# Editing an antibody Fv against a ChsH2 OB-fold protein

The target was a ChsH2 C-terminal OB-fold domain-containing protein from Chloroflexota.

Target (residues unprefixed): MTIKKIVSVDPSRFKLNEVNPDEFKLIGYTCNECDIFIFGPATNCQKCTNADVTPVDFSGDATLHSYTLIKVAPAGWIGATPYILAEAELSEGPHVLAEIIGVDFDDLSVGIPLKIAYVIHDSDKVATAVYKWQVSK

Starting Fv (heavy chain H:, light chain L:, each numbered sequentially): VH: QVQLQQSGGGSVKPGGSLKLSCSASGFDVKDYYFSWVRQTPEKRLEWVASMDQSGTTYYPDTVKGRFTISRDTVKNIVYLQMSSLRSEDTAMYYCVRSSTNGVYWGQGTTVTVSS VL: DVLLTQTPLSLPVSLGEQASISCRSSQSLLDSDGDNWLEWYLQKPGQSPKLLIYKASNRVSGVPDRFSGSGSGTDFTLKISRVEAEDLGIYYCFQNEHRPYTFGGGTKLEIK

The two are predicted to dock like this:
Amino acid sequence: MTIKKIVSVDPSRFKLNEVNPDEFKLIGYTCNECDIFIFGPATNCQKCTNADVTPVDFSGDATLHSYTLIKVAPAGWIGATPYILAEAELSEGPHVLAEIIGVDFDDLSVGIPLKIAYVIHDSDKVATAVYKWQVSK
Amino acid sequence: QVQLQQSGGGSVKPGGSLKLSCSASGFDVKDYYFSWVRQTPEKRLEWVASMDQSGTTYYPDTVKGRFTISRDTVKNIVYLQMSSLRSEDTAMYYCVRSSTNGVYWGQGTTVTVSS
Amino acid sequence: DVLLTQTPLSLPVSLGEQASISCRSSQSLLDSDGDNWLEWYLQKPGQSPKLLIYKASNRVSGVPDRFSGSGSGTDFTLKISRVEAEDLGIYYCFQNEHRPYTFGGGTKLEIK
């Protein structure tokens, strides 16, 4: 049984690798002047405004910064309700908002370690990889 | 080179349990879509489990709640845990690795459920 | 559940003849991109099934061009232009457009 080609939900923030799926990575830029990191697309550094930015792959390691339980989903939500929306601070600095999966809301606390994960949403057209947070340990 | 080596089959009485193993070499199991497909003594083929690359699992109603596909990404093994086995579960079980333009099948392992 | 009906159940042929196997689906296997999620497998005695054709008409690398698949929606055909001894065995169609994924009942290709 063959499968559909997998595409990223957002190629500017979540890079896939068709040869090695281990290389699904959150991506962004680093500033060559001040060495801060920027999640997602950037033309200039958000701190020093310099345009000298270089693409970078993030580790996917983070800590839970804030979270909330969404009981009534917005229009277009495909997943189950309730779901947990998490703000995670990457080890490189930027904050990334995504669903956290595989854990009960009452077991969460600010500062726990997270690792980037993904799920596959099947659609009529393509299989879409969507990045999510998981508790690391 | 891609290889799938299966083990863990055997004979069991109704209501029993077995865990099948599919040891992979030449690639990492975490990176691929896997399925279990069984072939009855009458040569009918039946899909019984899948796991996508993200680890999400899928089952037909005939085995849902009784069978569990899982993986150990350190040992590079895909498993099928079978519980509450019935005589109609008697079959040759194949592990299957999928891609967009091809598939690899293990050699199969026999499960016999009889009193 | 999608029922795949294969005809004939048994197909005796002489070597060098053309063979034709039909697979009919109870539901359309055509997705919104225009792909038909129908596959053909050959299982030789004592072997695992092998994929011959995917998406109704695409040959897997290494499959001889005497094998061709055709059809769309609910009606599909596998043709073998000149049957060779290595082509003998059981042919299965398979669909993976609709869960649960299902196989046809098989067609045994055998020497007349």

All structures and binding effects were computed, and none was tested experimentally.

## 1. H:S98G and L:D31Y

H:Ser98 in CDR-H3 hydrogen-bonded to the backbone of target Met1, while L:Asp31 in CDR-L1 had no stable contact. The edits probably left the binder holding the target less tightly, and the starting design remained the incumbent. No reliable pose emerged. Losing the serine hydroxyl may have mattered, but neither edit was tested alone.

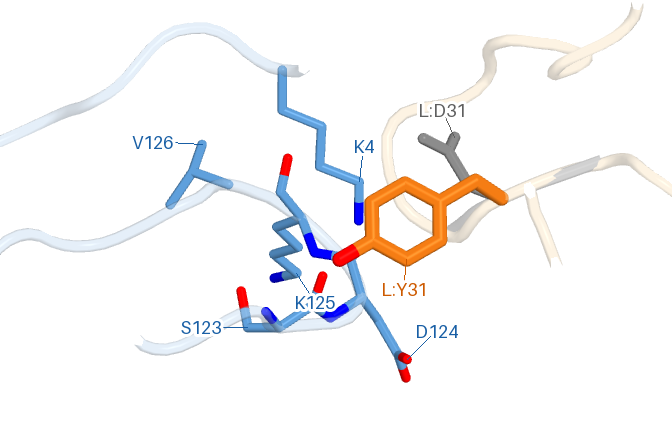
L:D31Y overlaid on the earlier pose near Asp124 and Lys125, with the old side chain gray, the new orange and target residues blue. These views use one predicted model apiece and draw its polar contacts as dashes; the discussion ignores those that don't recur across predictions.

## 2. H:S35F and L:Y54N

H:Ser35 in CDR-H1 lay against Met1, and framework L:Tyr54 against Thr2. The variant was predicted to lose affinity. Its placement was uncertain; phenylalanine may have crowded Met1, or asparagine may have given Thr2 too little surface.

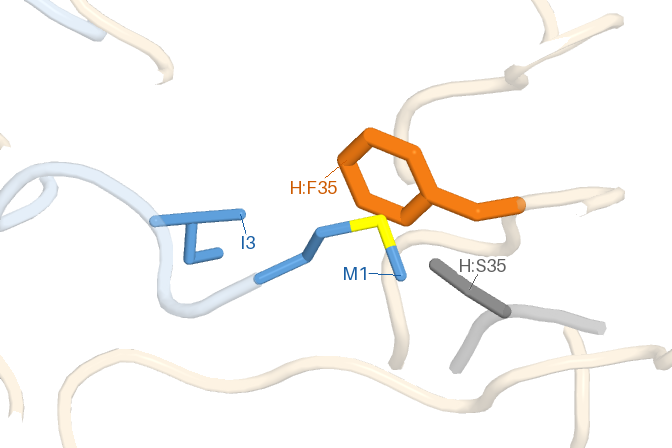
H:S35F with target Met1 and Ile3.

## 3. L:D33K and L:E39M

In CDR-L1, L:Asp33 touched Lys125, while L:Glu39 hydrogen-bonded to the Met1 and Thr2 backbones and the Thr2 side chain. The modeled interaction was greatly weakened, with no dependable pose. Methionine could not reproduce the carboxylate's hydrogen bonds, and lysine may have repelled Lys125; either could explain the loss.

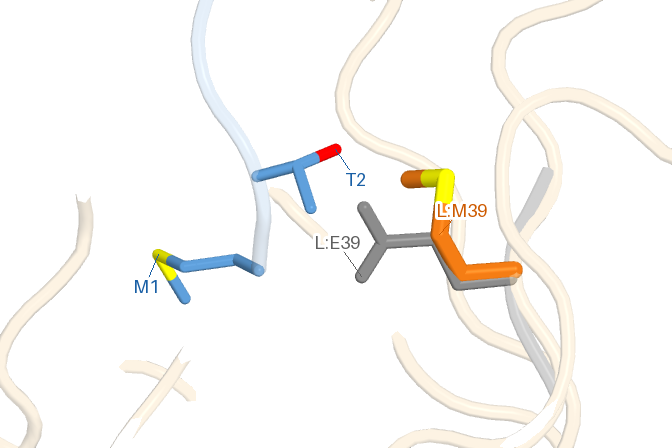
L:E39M overlaid on the earlier pose, with target Met1 and Thr2.

## 4. H:Y33W

H:Tyr33 in CDR-H1 rested against Ile3. Predicted affinity registered a drop for this edit. The complex was poorly defined, so contacts offered no explanation, although the larger ring may have fitted badly in this version of the loop.

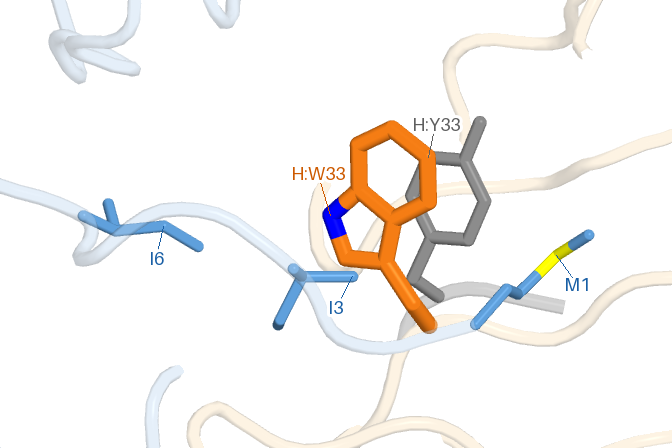
H:Y33W with target Met1, Ile3 and Ile6.

## 5. H:D31K and H:S98Q

H:Asp31 in CDR-H1 contacted Asp22, and H:Ser98 bonded to the Met1 backbone. With these edits, computed affinity fell and no clear binding mode remained. Together with design 1, this hinted that H:98 needed a small hydroxyl side chain, though both designs carried a second edit.

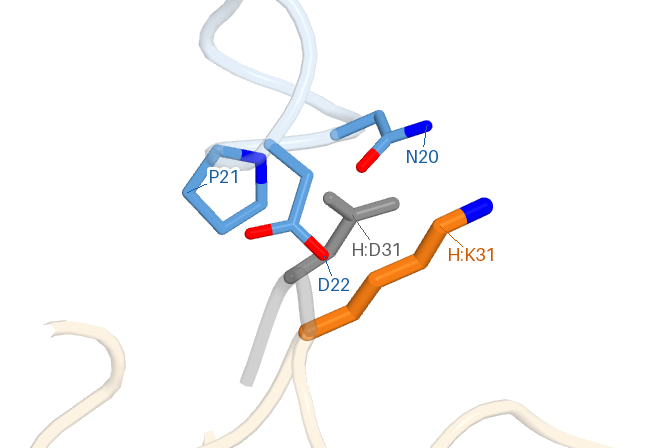
H:D31K with target Asn20, Pro21 and Asp22.

## 6. H:D31Y and H:Y33W

The two CDR-H1 residues, H:Asp31 and H:Tyr33, touched Asp22 and Ile3, respectively. The edits probably left the binder gripping more tightly, and this design became the incumbent.

H:Tyr31 lay across Pro21, Asp22, Phe24 and Tyr118, while H:Trp33 retained the Ile3 contact. H:Asp28 gained a backbone hydrogen bond to Asp22, H:Lys30 bonded to Gln134, and H:Tyr32 met Pro21. CDR-H2 gave up some packing against Ile6, Tyr118 and Ile120. Comparison with design 4 credited H:D31Y, at least alongside H:Trp33, plausibly because an aromatic ring covered this partly hydrophobic patch and removed a negative charge beside Asp22.

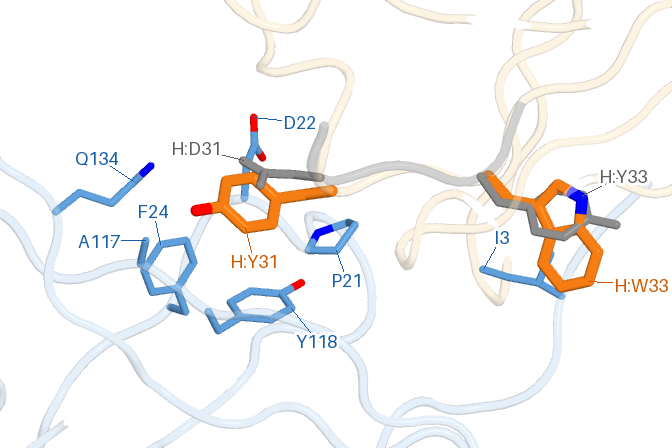
H:D31Y and H:Y33W near Ile3, Asp22, Phe24 and Tyr118, with the old binder overlaid on the new pose.

## 7. H:Y32L and H:S50L

H:Tyr32 contacted Pro21 and hydrogen-bonded to Asp22; H:Ser50 in CDR-H2 had no persistent partner. The variant was expected to lose much of the incumbent's affinity. It could not be placed reliably, perhaps because H:Leu32 lacked both ring and hydroxyl.

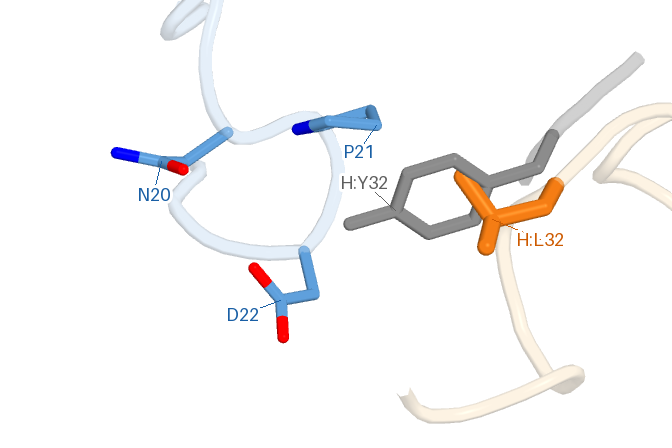
H:Y32L with target Asn20, Pro21 and Asp22.

## 8. H:F27Y and H:D28W

In CDR-H1, H:Phe27 grazed Asp22, and H:Asp28 bonded to it through its own backbone. The predicted interaction was weakened. Both contacts survived the edits and so did not explain the decline.

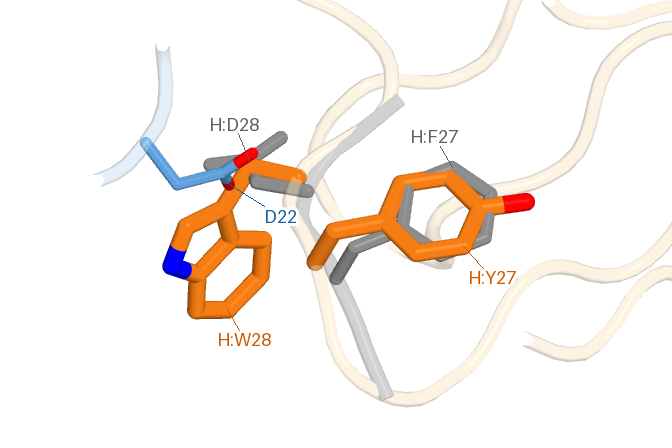
H:F27Y and H:D28W with target Asp22.

## 9. H:Y31D and L:W37Y

H:Tyr31 covered the patch around Phe24, and L:Trp37 in CDR-L1 lay against Ile3 and Lys4. Computed affinity was sharply down, without a trustworthy pose. Reversing H:D31Y probably contributed, and the smaller ring at L:37 may have added to the loss.

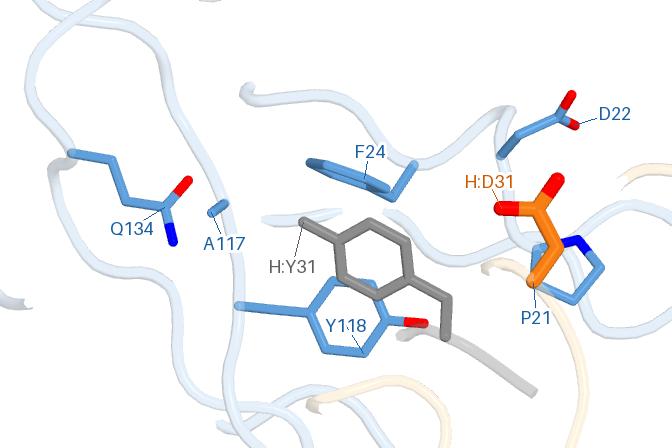
H:Y31D with target Pro21, Asp22, Phe24 and Tyr118.

## 10. H:Y32F

H:Tyr32 packed against Pro21 and Asp22 and hydrogen-bonded to the latter. With this edit, predicted affinity fell. Phenylalanine kept the packing but lost the bond, suggesting that the hydroxyl mattered as a partner for the acidic Asp22.

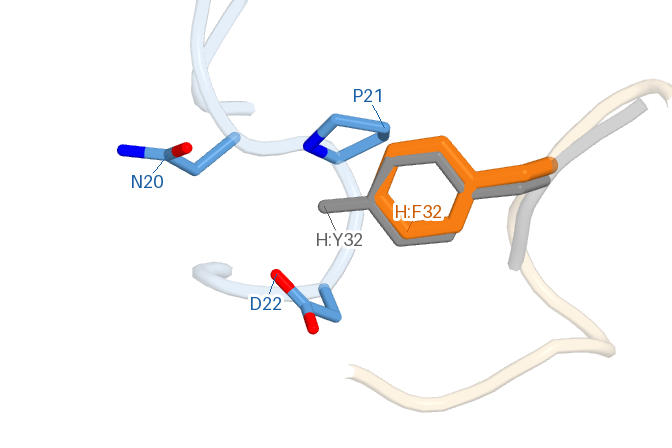
H:Y32F with target Asn20, Pro21 and Asp22.

## 11. H:S50L

H:Ser50 made no lasting target contact. The edit probably left binding about as tight, and the incumbent was retained. Leucine likewise found no partner. This pointed to H:Y32L as the main liability in design 7.

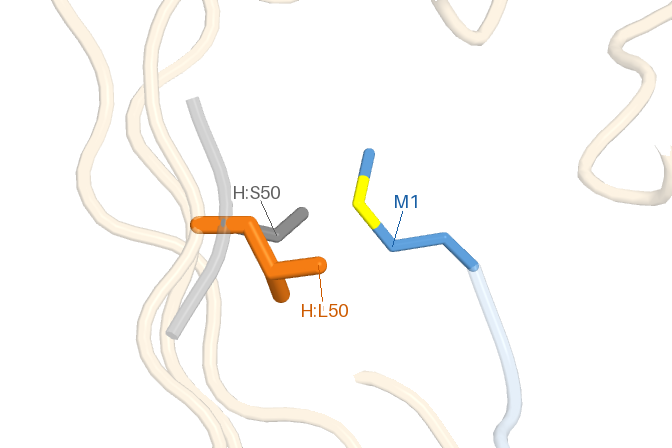
H:S50L with target Met1.

## 12. H:N101Y

H:Asn101 in CDR-H3 only brushed Thr2 and Val19. The variant was predicted to gain affinity and became the incumbent.

H:Tyr101 packed against Glu18. Its neighbor H:Thr100 exchanged a hydrogen bond to the Glu18 backbone for one to the Lys4 backbone and gained contact with Lys5, while H:Tyr31 lost Pro21. The longer aromatic side chain apparently reached surface that asparagine could not, and may have settled the loop against the target's N-terminal segment.

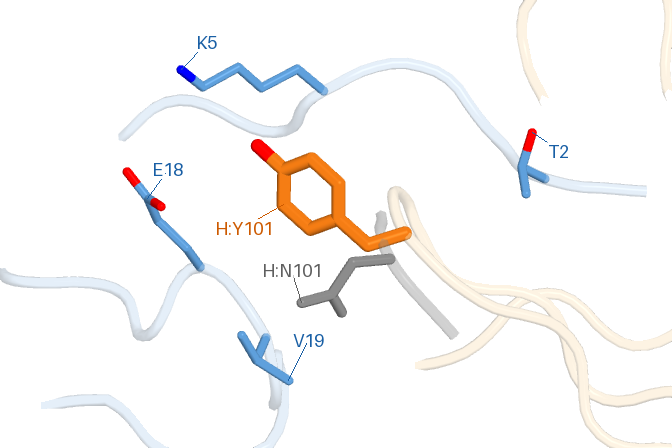
H:N101Y with target Thr2, Lys5, Glu18 and Val19.

## 13. H:Y31G and H:T100E

H:Tyr31 contacted Asp22, Phe24 and Tyr118, while H:Thr100 engaged Lys5 and the Lys4 backbone. The modeled interaction was severely weakened, leaving the pose unresolved. Glycine removed the ring and glutamate the hydroxyl; any attraction to the nearby lysines apparently failed to compensate.

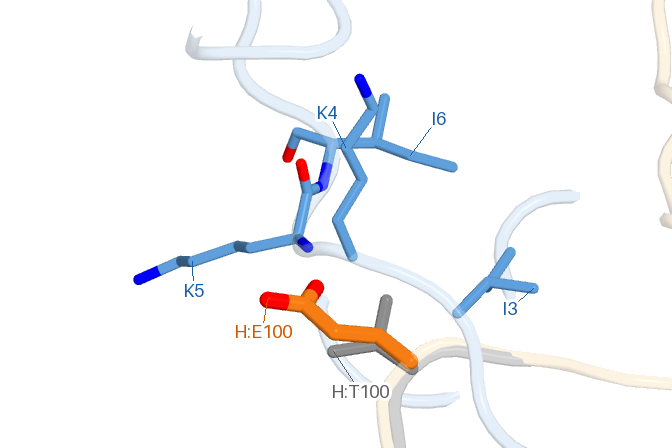
H:T100E overlaid on the earlier pose, with target Ile3 through Ile6.

## 14. H:Q53W

H:Gln53 in CDR-H2 rested on Ile120. Predicted affinity read essentially flat, and the edit was not kept. Tryptophan reached Ile3, Ile6, Ile120 and Ala127, but H:Ser54 lost its hydrogen bond to the Ile120 backbone. Broader hydrophobic contact brought no evident benefit.

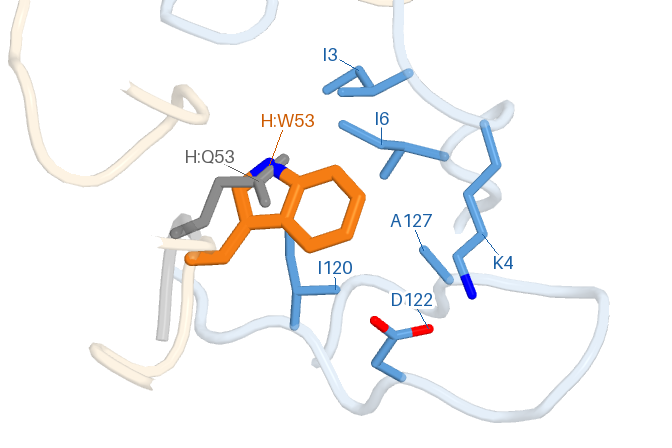
H:Q53W with target Ile3, Ile6, Ile120 and Ala127.

## 15. H:D28S and H:V103H

H:Asp28 made a backbone hydrogen bond to Asp22, and H:Val103 in CDR-H3 packed against Met1 and Thr2. With these edits, computed affinity fell steeply. H:Ser28 preserved the backbone bond, whereas H:His103 had no stable contact and H:Ser54 lost its bond to Ile120. The likelier cause, though not isolated, was replacing compact, nonpolar valine with a larger polar ring beside Met1.

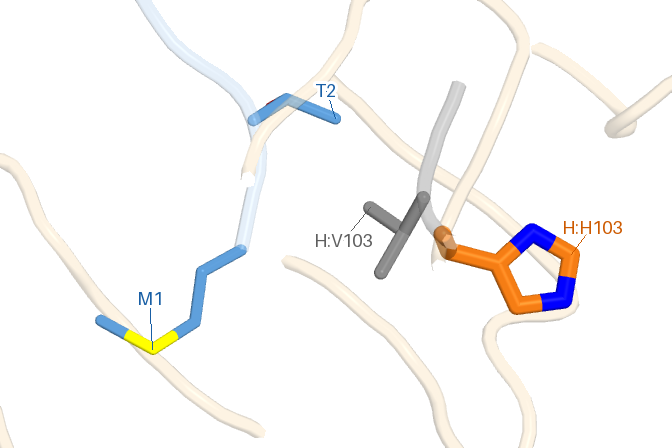
H:V103H with target Met1 and Thr2.

## 16. H:F34M and H:G102S

H:Phe34 in CDR-H1 had no consistent target contact, and H:Gly102 in CDR-H3 skimmed Thr2. The edits probably tightened binding, and both entered the incumbent.

Neither new residue added a contact. Elsewhere, H:Ser98 gained packing against Met1, and H:Asp52 no longer sat close to the like-charged Asp122. An indirect adjustment of the loops was plausible, but could not be assigned to either edit.

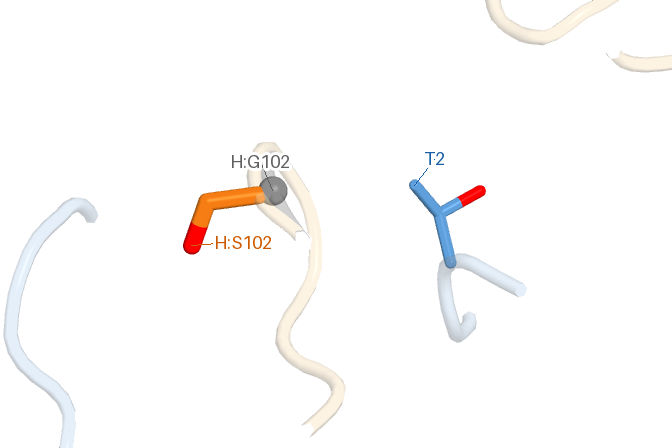
H:G102S with target Thr2.

## 17. H:Q53W and L:V60A

H:Gln53 still touched Ile120, while L:Val60 in CDR-L2 had no regular partner. The variant was expected to keep roughly the incumbent's affinity and was not adopted. Tryptophan again contacted Ile3, Ile6, Ile120 and Ala127, and alanine made no stable contact. The H:Ser54 bond was not lost this time, so its loss in design 14 seemed insufficient to explain why the extra packing did not help.

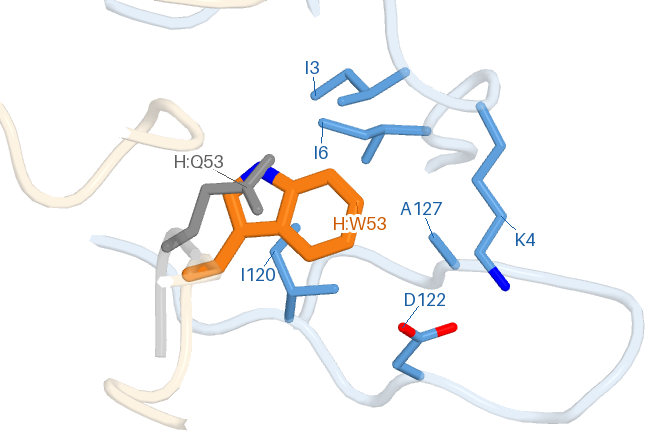
H:Q53W with target Ile3, Ile6, Ile120 and Ala127.

## Final design and target preferences

Design 16 was the best overall, with predicted binding far better than at the start. It carried H:D31Y, H:Y33W, H:F34M, H:N101Y and H:G102S, with the light chain unchanged.

Final Fv: VH: QVQLQQSGGGSVKPGGSLKLSCSASGFDVKYYWMSWVRQTPEKRLEWVASMDQSGTTYYPDTVKGRFTISRDTVKNIVYLQMSSLRSEDTAMYYCVRSSTYSVYWGQGTTVTVSS VL: DVLLTQTPLSLPVSLGEQASISCRSSQSLLDSDGDNWLEWYLQKPGQSPKLLIYKASNRVSGVPDRFSGSGSGTDFTLKISRVEAEDLGIYYCFQNEHRPYTFGGGTKLEIK

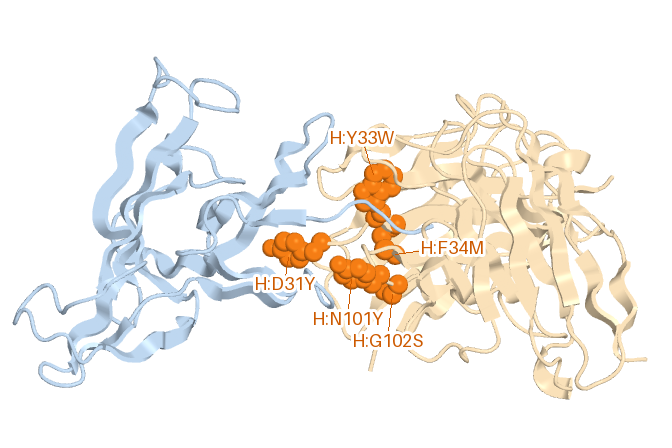
The final complex, with the target pale blue, the binder pale orange and side chains differing from the start as orange spheres.

The predictions favored a binder that enclosed the target's N-terminal segment. Nonpolar and aromatic side chains supplied the packing: H:Val103, H:Trp47 and L:Phe94 at Met1, L:Tyr54 at Thr2, and H:Trp33 and L:Trp37 at Ile3. Polar groups on L:Glu39, L:Tyr41, L:Asn96, H:Ser98 and H:Thr100, with the H:Ser99 main chain, hydrogen-bonded to the segment's backbone.

Beyond this anchor, the models favored tyrosines: at H:31 to cover Asp22, Phe24 and Tyr118, at H:32 to offer Asp22 a hydroxyl, and at H:101 to reach Glu18. They disfavored removing the H:32 hydroxyl and, on the evidence of paired edits, removing the H:31 ring, crowding Met1 or replacing the hydrogen-bonding groups around the N-terminus. Extra hydrophobic bulk at H:50 or H:53 brought no predicted gain.